The binder covers a surface of methionine aminopeptidase from Vibrionaceae that centers on the enzyme's N-terminal strand and takes in an adjoining helix, a second strand and nearby loops. All structures and binding effects here come from computation, and none has been measured.

Target sequence: MFLIGDVAPADKRLCMVAQEALYLGMKQVKPGATVGDIGTAIEKYIKENNKKNPRNKFSIVKDFCGHGIGNEFHEEPQVVHYKNFDRRVLKEGMCFTIEPMINAGKFGCSIDGEDNWTVYTGDGKNSAQWEHTIVVTKDGCEVLTLRSDETIPRLMFN

Starting binder: GRAVLARFRDENGPVSNIMVSGSPEAQKILLKAARKSKGRMTREEIEELVEEVAKVAGSDVEVINSFRVR

Modelled complex:
């Protein structure tokens, strides 16, 4: 994360919450857990954050999810980042992304009609996203996209 | 001031986040780079962009690779 200029504390908090949400989702990943456990943990954290900060509530963007990695880049499972009832069981060797996008306001988003890539928040407030690609291991997960300067281990024991 | 956040995936897979507060000109440069690259740059290109944005903003760069969350 590169911060340039006088970045407001609320914007730093948004980035922190997005990263922590990702890490808590990854902590659910082990053989025998479900895909739904990931989004449930993320939503629990966002709800706890909002109780502590009732005037500056954050929301989880619902239009995007994590995805499986295989022959096609956007394969199953789709990893929803909010509470859901996806009972698909995680098994050793499964590879997918977790990529929560957190809005400083309401969860509504729109896509730029010219480039079909750029995403805008519906209310014009800031958004933050953090993403990792992981592989389910015997005792947790391996973080394939880990940077050397992150505080989490490459091999998470969950 | 208002802040702008852009994210870039490097050639090795990691994502870098760049946030610029203030300086409309620096924010415009960051957003233009994000749209043109579709959020994908080499690590070297990301670092060059950070330096350009910081120079235009007249600001130092604060590097944060993990927040305290435990």

## Round 1: M19P

Binder M19, in strand 2, forms backbone hydrogen bonds with target F2 and I4 and packs against L3, V7 and D11. The predicted verdict on M19P is a loss. No reliable binding arrangement emerges, probably because proline lacks the backbone NH used in strand pairing and cannot replace methionine's long side chain.

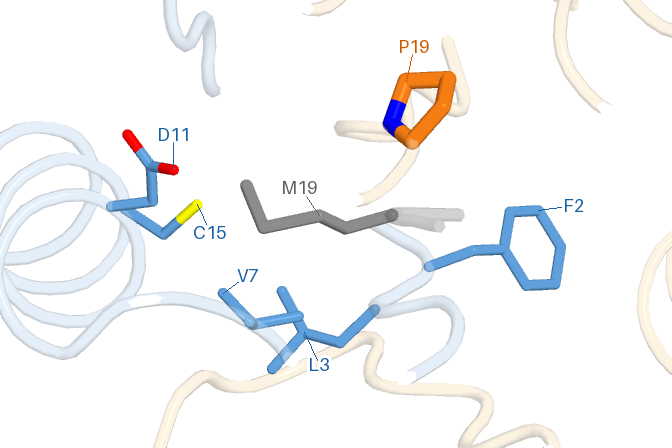
M19P beside target F2, L3, V7, D11 and C15, with the old side chain gray, the new one orange and target residues blue. Throughout, dashed lines are the polar contacts of just the one model drawn; the discussion ignores those that don't recur across predictions.

## Round 2: P14V

Binder P14, also in strand 2, only grazes target T145 and R147. With P14V, predicted binding is greatly enhanced, and this becomes the working design. V14 packs against T145, while binder A34 gains contact with target W117, and binder N65 with target M1 and R147. Removing proline may let the strand settle against the target.

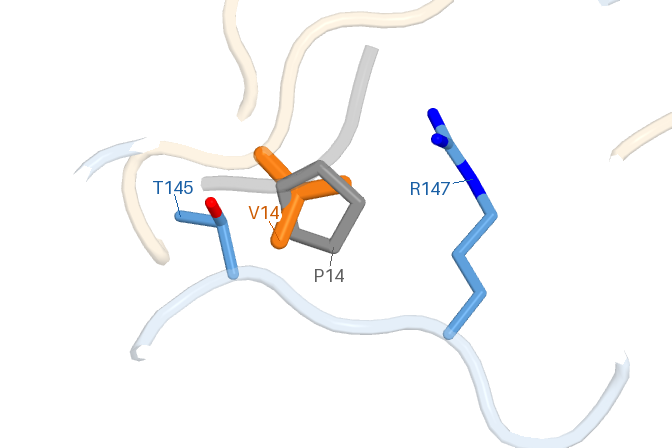
P14V near target T145 and R147.

## Round 3: L5S

Binder L5, in strand 1, rests on target A128. Calculations indicate that L5S strongly disfavors complex formation. Serine merely brushes target S127, and binder V15 and N65 lose contact with target R147. A small polar group seems a poor replacement for leucine's nonpolar bulk.

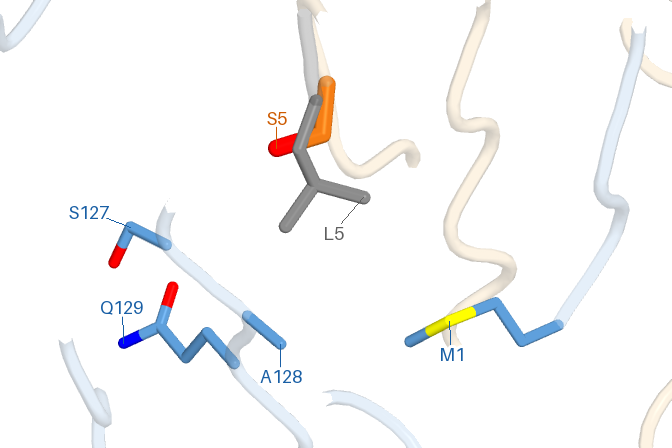
L5S near target S127, A128 and Q129.

## Round 4: M19I

In the working design, binder M19 pairs with target F2 and I4 and packs against L3, D11 and C15. After M19I, the binder is expected to hold the target far more loosely than the working design does. The backbone bonds survive, but the side-chain packing disappears. Hydrophobicity alone appears insufficient, since the shorter, branched isoleucine lacks methionine's reach.

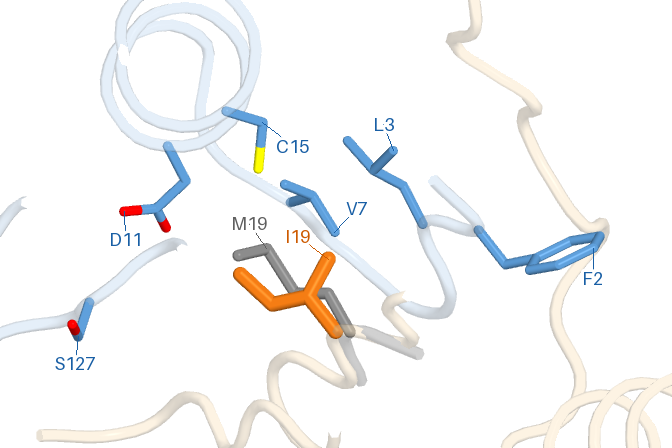
M19I beside target F2, L3, D11 and C15.

## Round 5: N12D

Binder N12 lies in a loop, in marginal contact with target T145. N12D registers as a predicted loss. Aspartate finds no stable partner, and although binder S21 gains a backbone bond to target D6, hydrogen bonds to target R147 and Q19 vanish elsewhere. The local contacts do not explain the result.

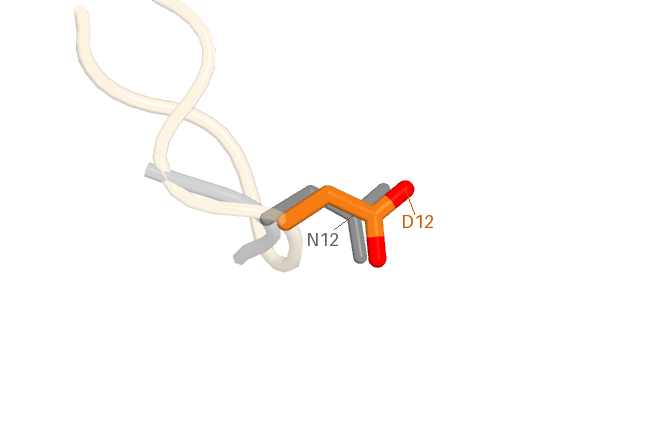
N12D, with no target residue close enough to be drawn.

## Round 6: A57H+R68N

Binder A57, in helix 2, lightly touches target I4, while binder loop residue R68 forms a salt bridge with target E20 and packs against Y23. In the A57H+R68N mutant, modeled binding is diminished. H57 packs against target I4 and G5, but binder S59 loses its bond to G5, and N68 only skims target M16. The lost salt bridge is a plausible cost, though the two effects cannot be separated.

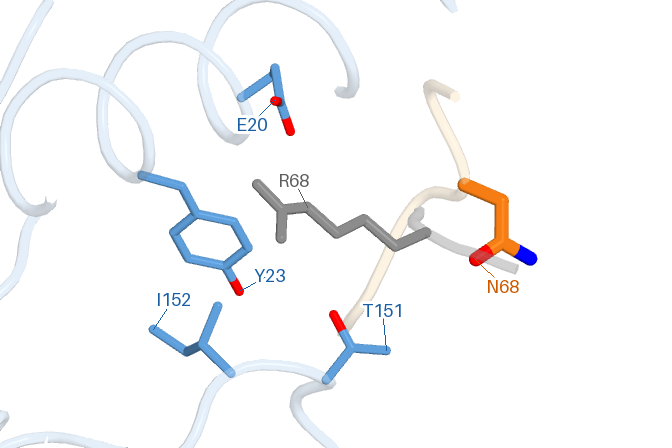
R68N near target E20, Y23, T151 and I152.

## Round 7: L5N

Binder L5 supplies the packing against target A128. By calculation, L5N makes complex formation much less favorable. Asparagine makes only faint contact with target S127, A128 and Q129, and binder F67 loses target W130. Asparagine is close to leucine in size, so this and the serine result suggest a need for nonpolar character.

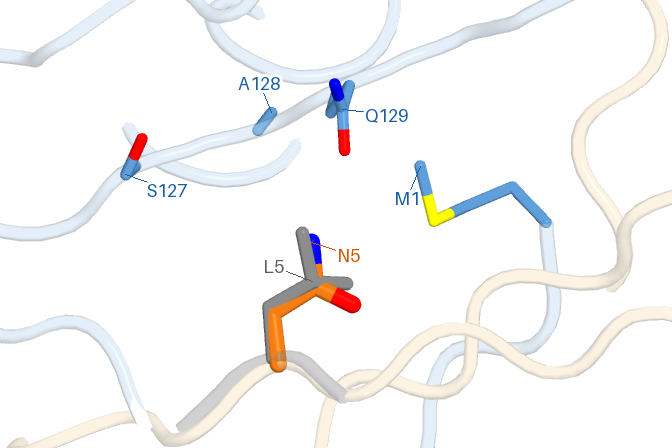
L5N near target S127, A128 and Q129.

## Round 8: A3P+S21V

Binder A3, in strand 1, grazes target D11 and N126. Binder S21, in strand 2, hydrogen-bonds to the backbone of target I4 and D6 and packs against D6 and V7. After A3P+S21V, the predicted grip is tighter than the working design's, and both substitutions carry forward.

Binder P3 and M19 now pack against target N126. V21 keeps serine's packing and pairs backbone to backbone with both I4 and D6. Valine's preference for strands may help, but neither substitution can be credited alone.

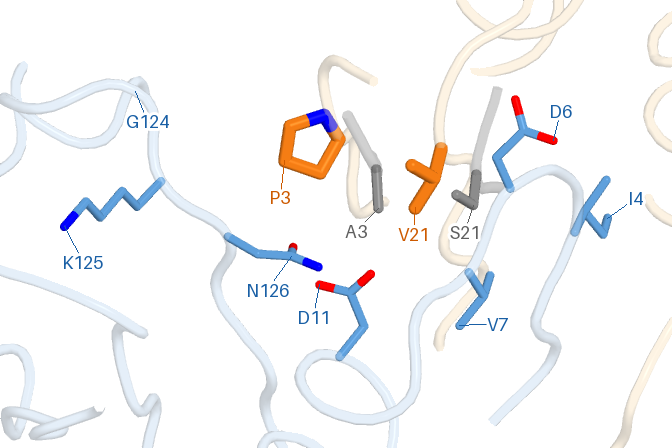
A3P+S21V near target I4, D6, V7, D11 and N126.

## Round 9: V14Q

Binder V14 packs against target T145. The computed verdict on V14Q is neutral, so valine stays. Glutamine hydrogen-bonds to the backbone of target T145 and L146 and packs against T145 and R147, without net benefit. That two such different residues perform alike suggests the earlier gain came largely from removing proline.

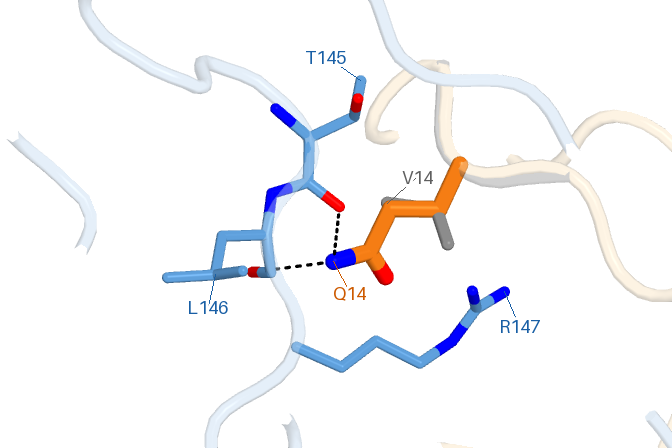
V14Q beside target T145, L146 and R147.

## Round 10: I18L

Binder I18, in strand 2, packs against target F2. With I18L, predicted binding is sharply diminished. Leucine still touches F2, but binder L5, R7 and M19 lose packing against target A128, Q129 and N126, respectively. Isoleucine's branching near the backbone may hold the sheet in a shape that serves those contacts.

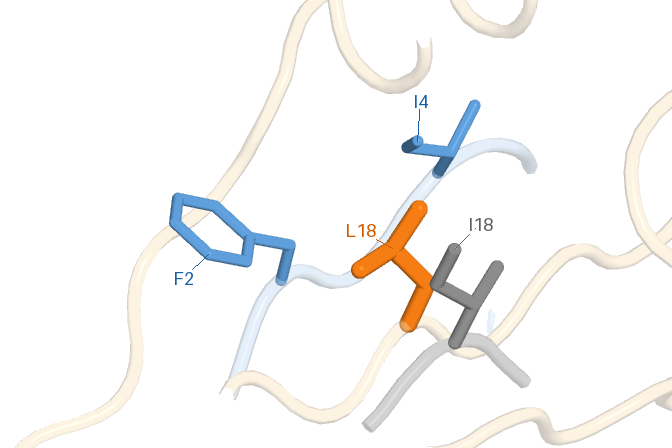
I18L beside target F2 and I4.

## Round 11: E62F

Binder E62, in strand 3, pairs with the backbone of target L3 and forms a salt bridge with target K12. The calculations show E62F strongly disfavoring the complex. The model yields no dependable placement for the binder. Phenylalanine removes the charge pairing, and its ring may also crowd the paired strands.

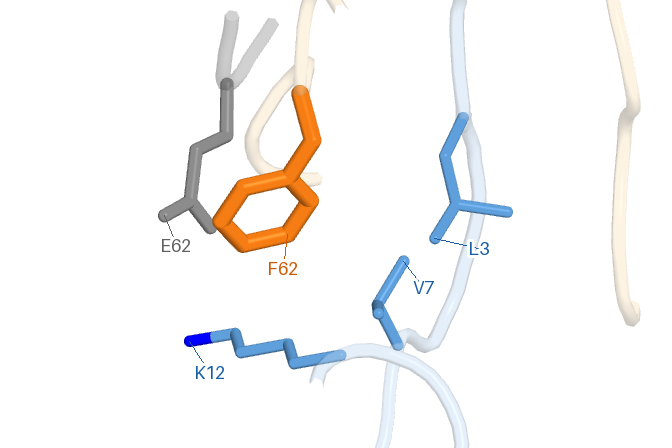
E62F near target L3, V7 and K12.

## Round 12: A57E

Binder A57 makes only slight contact with target I4. After A57E, the binder is predicted to hold on more loosely than the working design does. Glutamate packs against I4, so the contacts offer no clear explanation. Both designs with a larger, polar residue here fare worse, hinting that a small one suits this hydrophobic neighbor.

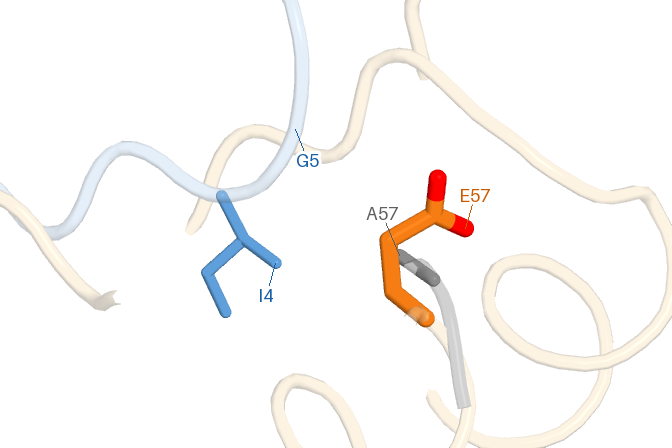
A57E beside target I4 and G5.

## Round 13: M19K

Binder M19 now packs against target L3, C15 and N126 while pairing with F2 and I4. M19K comes out as a large predicted loss. No trustworthy model of the complex results. Lysine has the length of methionine, but probably brings a charge into a site that needs nonpolar packing.

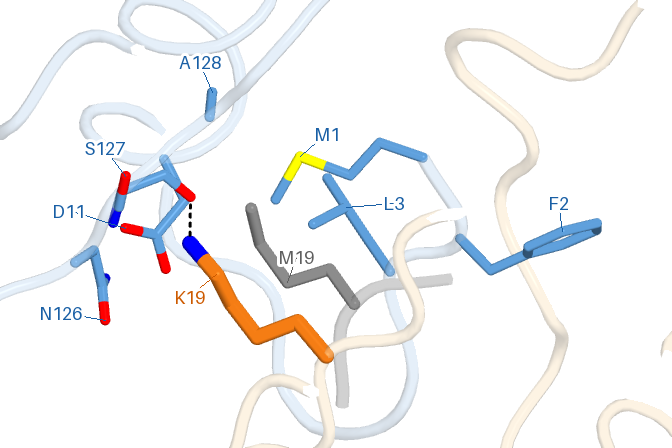
M19K near target F2, L3, D11 and N126.

## Round 14: S66D

Binder S66, in the loop after strand 3, packs against target E150 and hydrogen-bonds to the backbone and side chain of T151. In the S66D mutant, computed binding is enhanced, making it the working design. Aspartate keeps these contacts and adds packing against T151. Nearby, binder I64 and F67 gain contact with target K12 and M1, and binder R68 forms a salt bridge with target E20. Aspartate may anchor the whole tail more firmly.

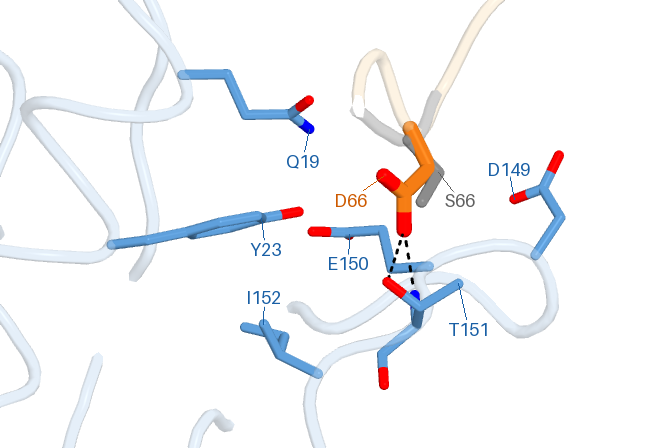
S66D beside target D149, E150, T151 and I152.

## Round 15: R35K

Binder R35, in helix 1, packs against target D115. Calculations indicate that R35K is about neutral toward complex formation, and arginine is retained. Lysine forms a salt bridge with D115 and packs against it and target W117. Either long, positive side chain appears to suit this acidic loop.

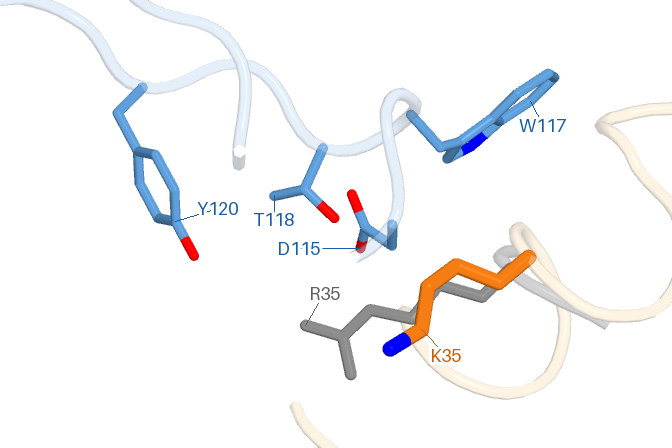
R35K near target D115, W117 and Y120.

## Round 16: E62K

Binder E62 combines backbone pairing with target L3 and a salt bridge to target K12. After E62K, the expected hold on the target is looser than the working design's. The pairing persists, but lysine sits near the like-charged K12, and binder I64 loses its packing there. Together with the phenylalanine result, this suggests that the negative charge matters.

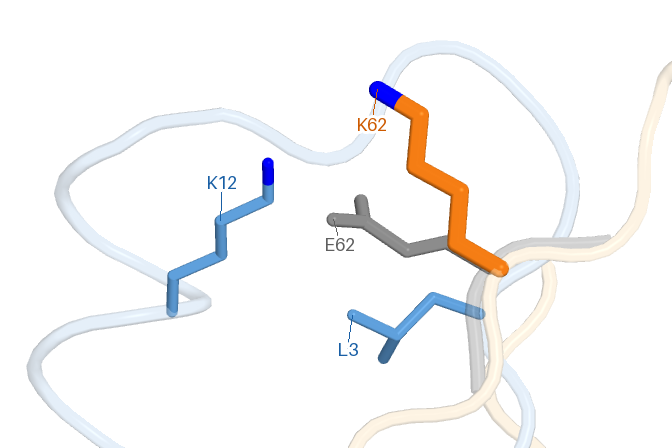
E62K beside target L3 and K12.

## The resulting design

The best design overall carries A3P+P14V+S21V+S66D. It is predicted to bind far better than the starting binder, with a confidently modeled interface.

Final binder: GRPVLARFRDENGVVSNIMVVGSPEAQKILLKAARKSKGRMTREEIEELVEEVAKVAGSDVEVINDFRVR

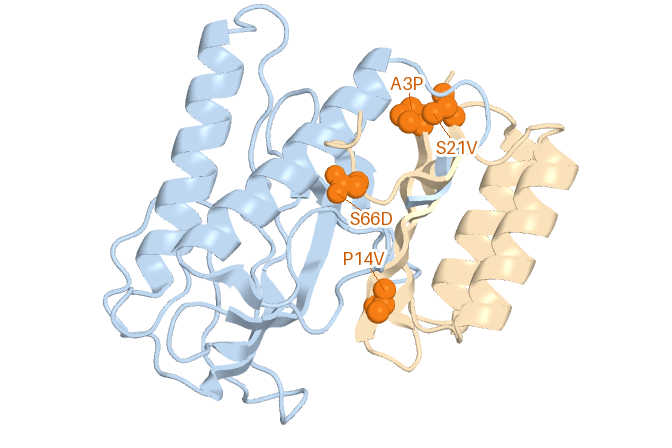
The final complex, with the target pale blue, the binder pale orange and side chains that differ from the start as orange spheres.

The predictions favor a binder that pairs with target residues M1 to D6 from both sides, through strands 2 and 3. On the binder, they favor methionine at 19, isoleucine at 18, nonpolar leucine at 5 against target A128, and an acid at 62 facing target K12. Position 14 accepts valine or glutamine, position 35 accepts arginine or lysine, and P3 and V21 are supported as a pair. In the tail, aspartate at 66 is preferred against target T151, while binder F67 packs against the target helix and binder R68 pairs with target E20.

The models argue against proline at binder positions 14 and 19, branching or charge at 19, leucine at 18, polar residues at 5, aspartate at 12, glutamate at 57, and an aromatic or positive residue at 62. Extra local contacts do not by themselves bring a predicted gain, and the favored substitutions keep the strand pairing intact while neighboring contacts improve.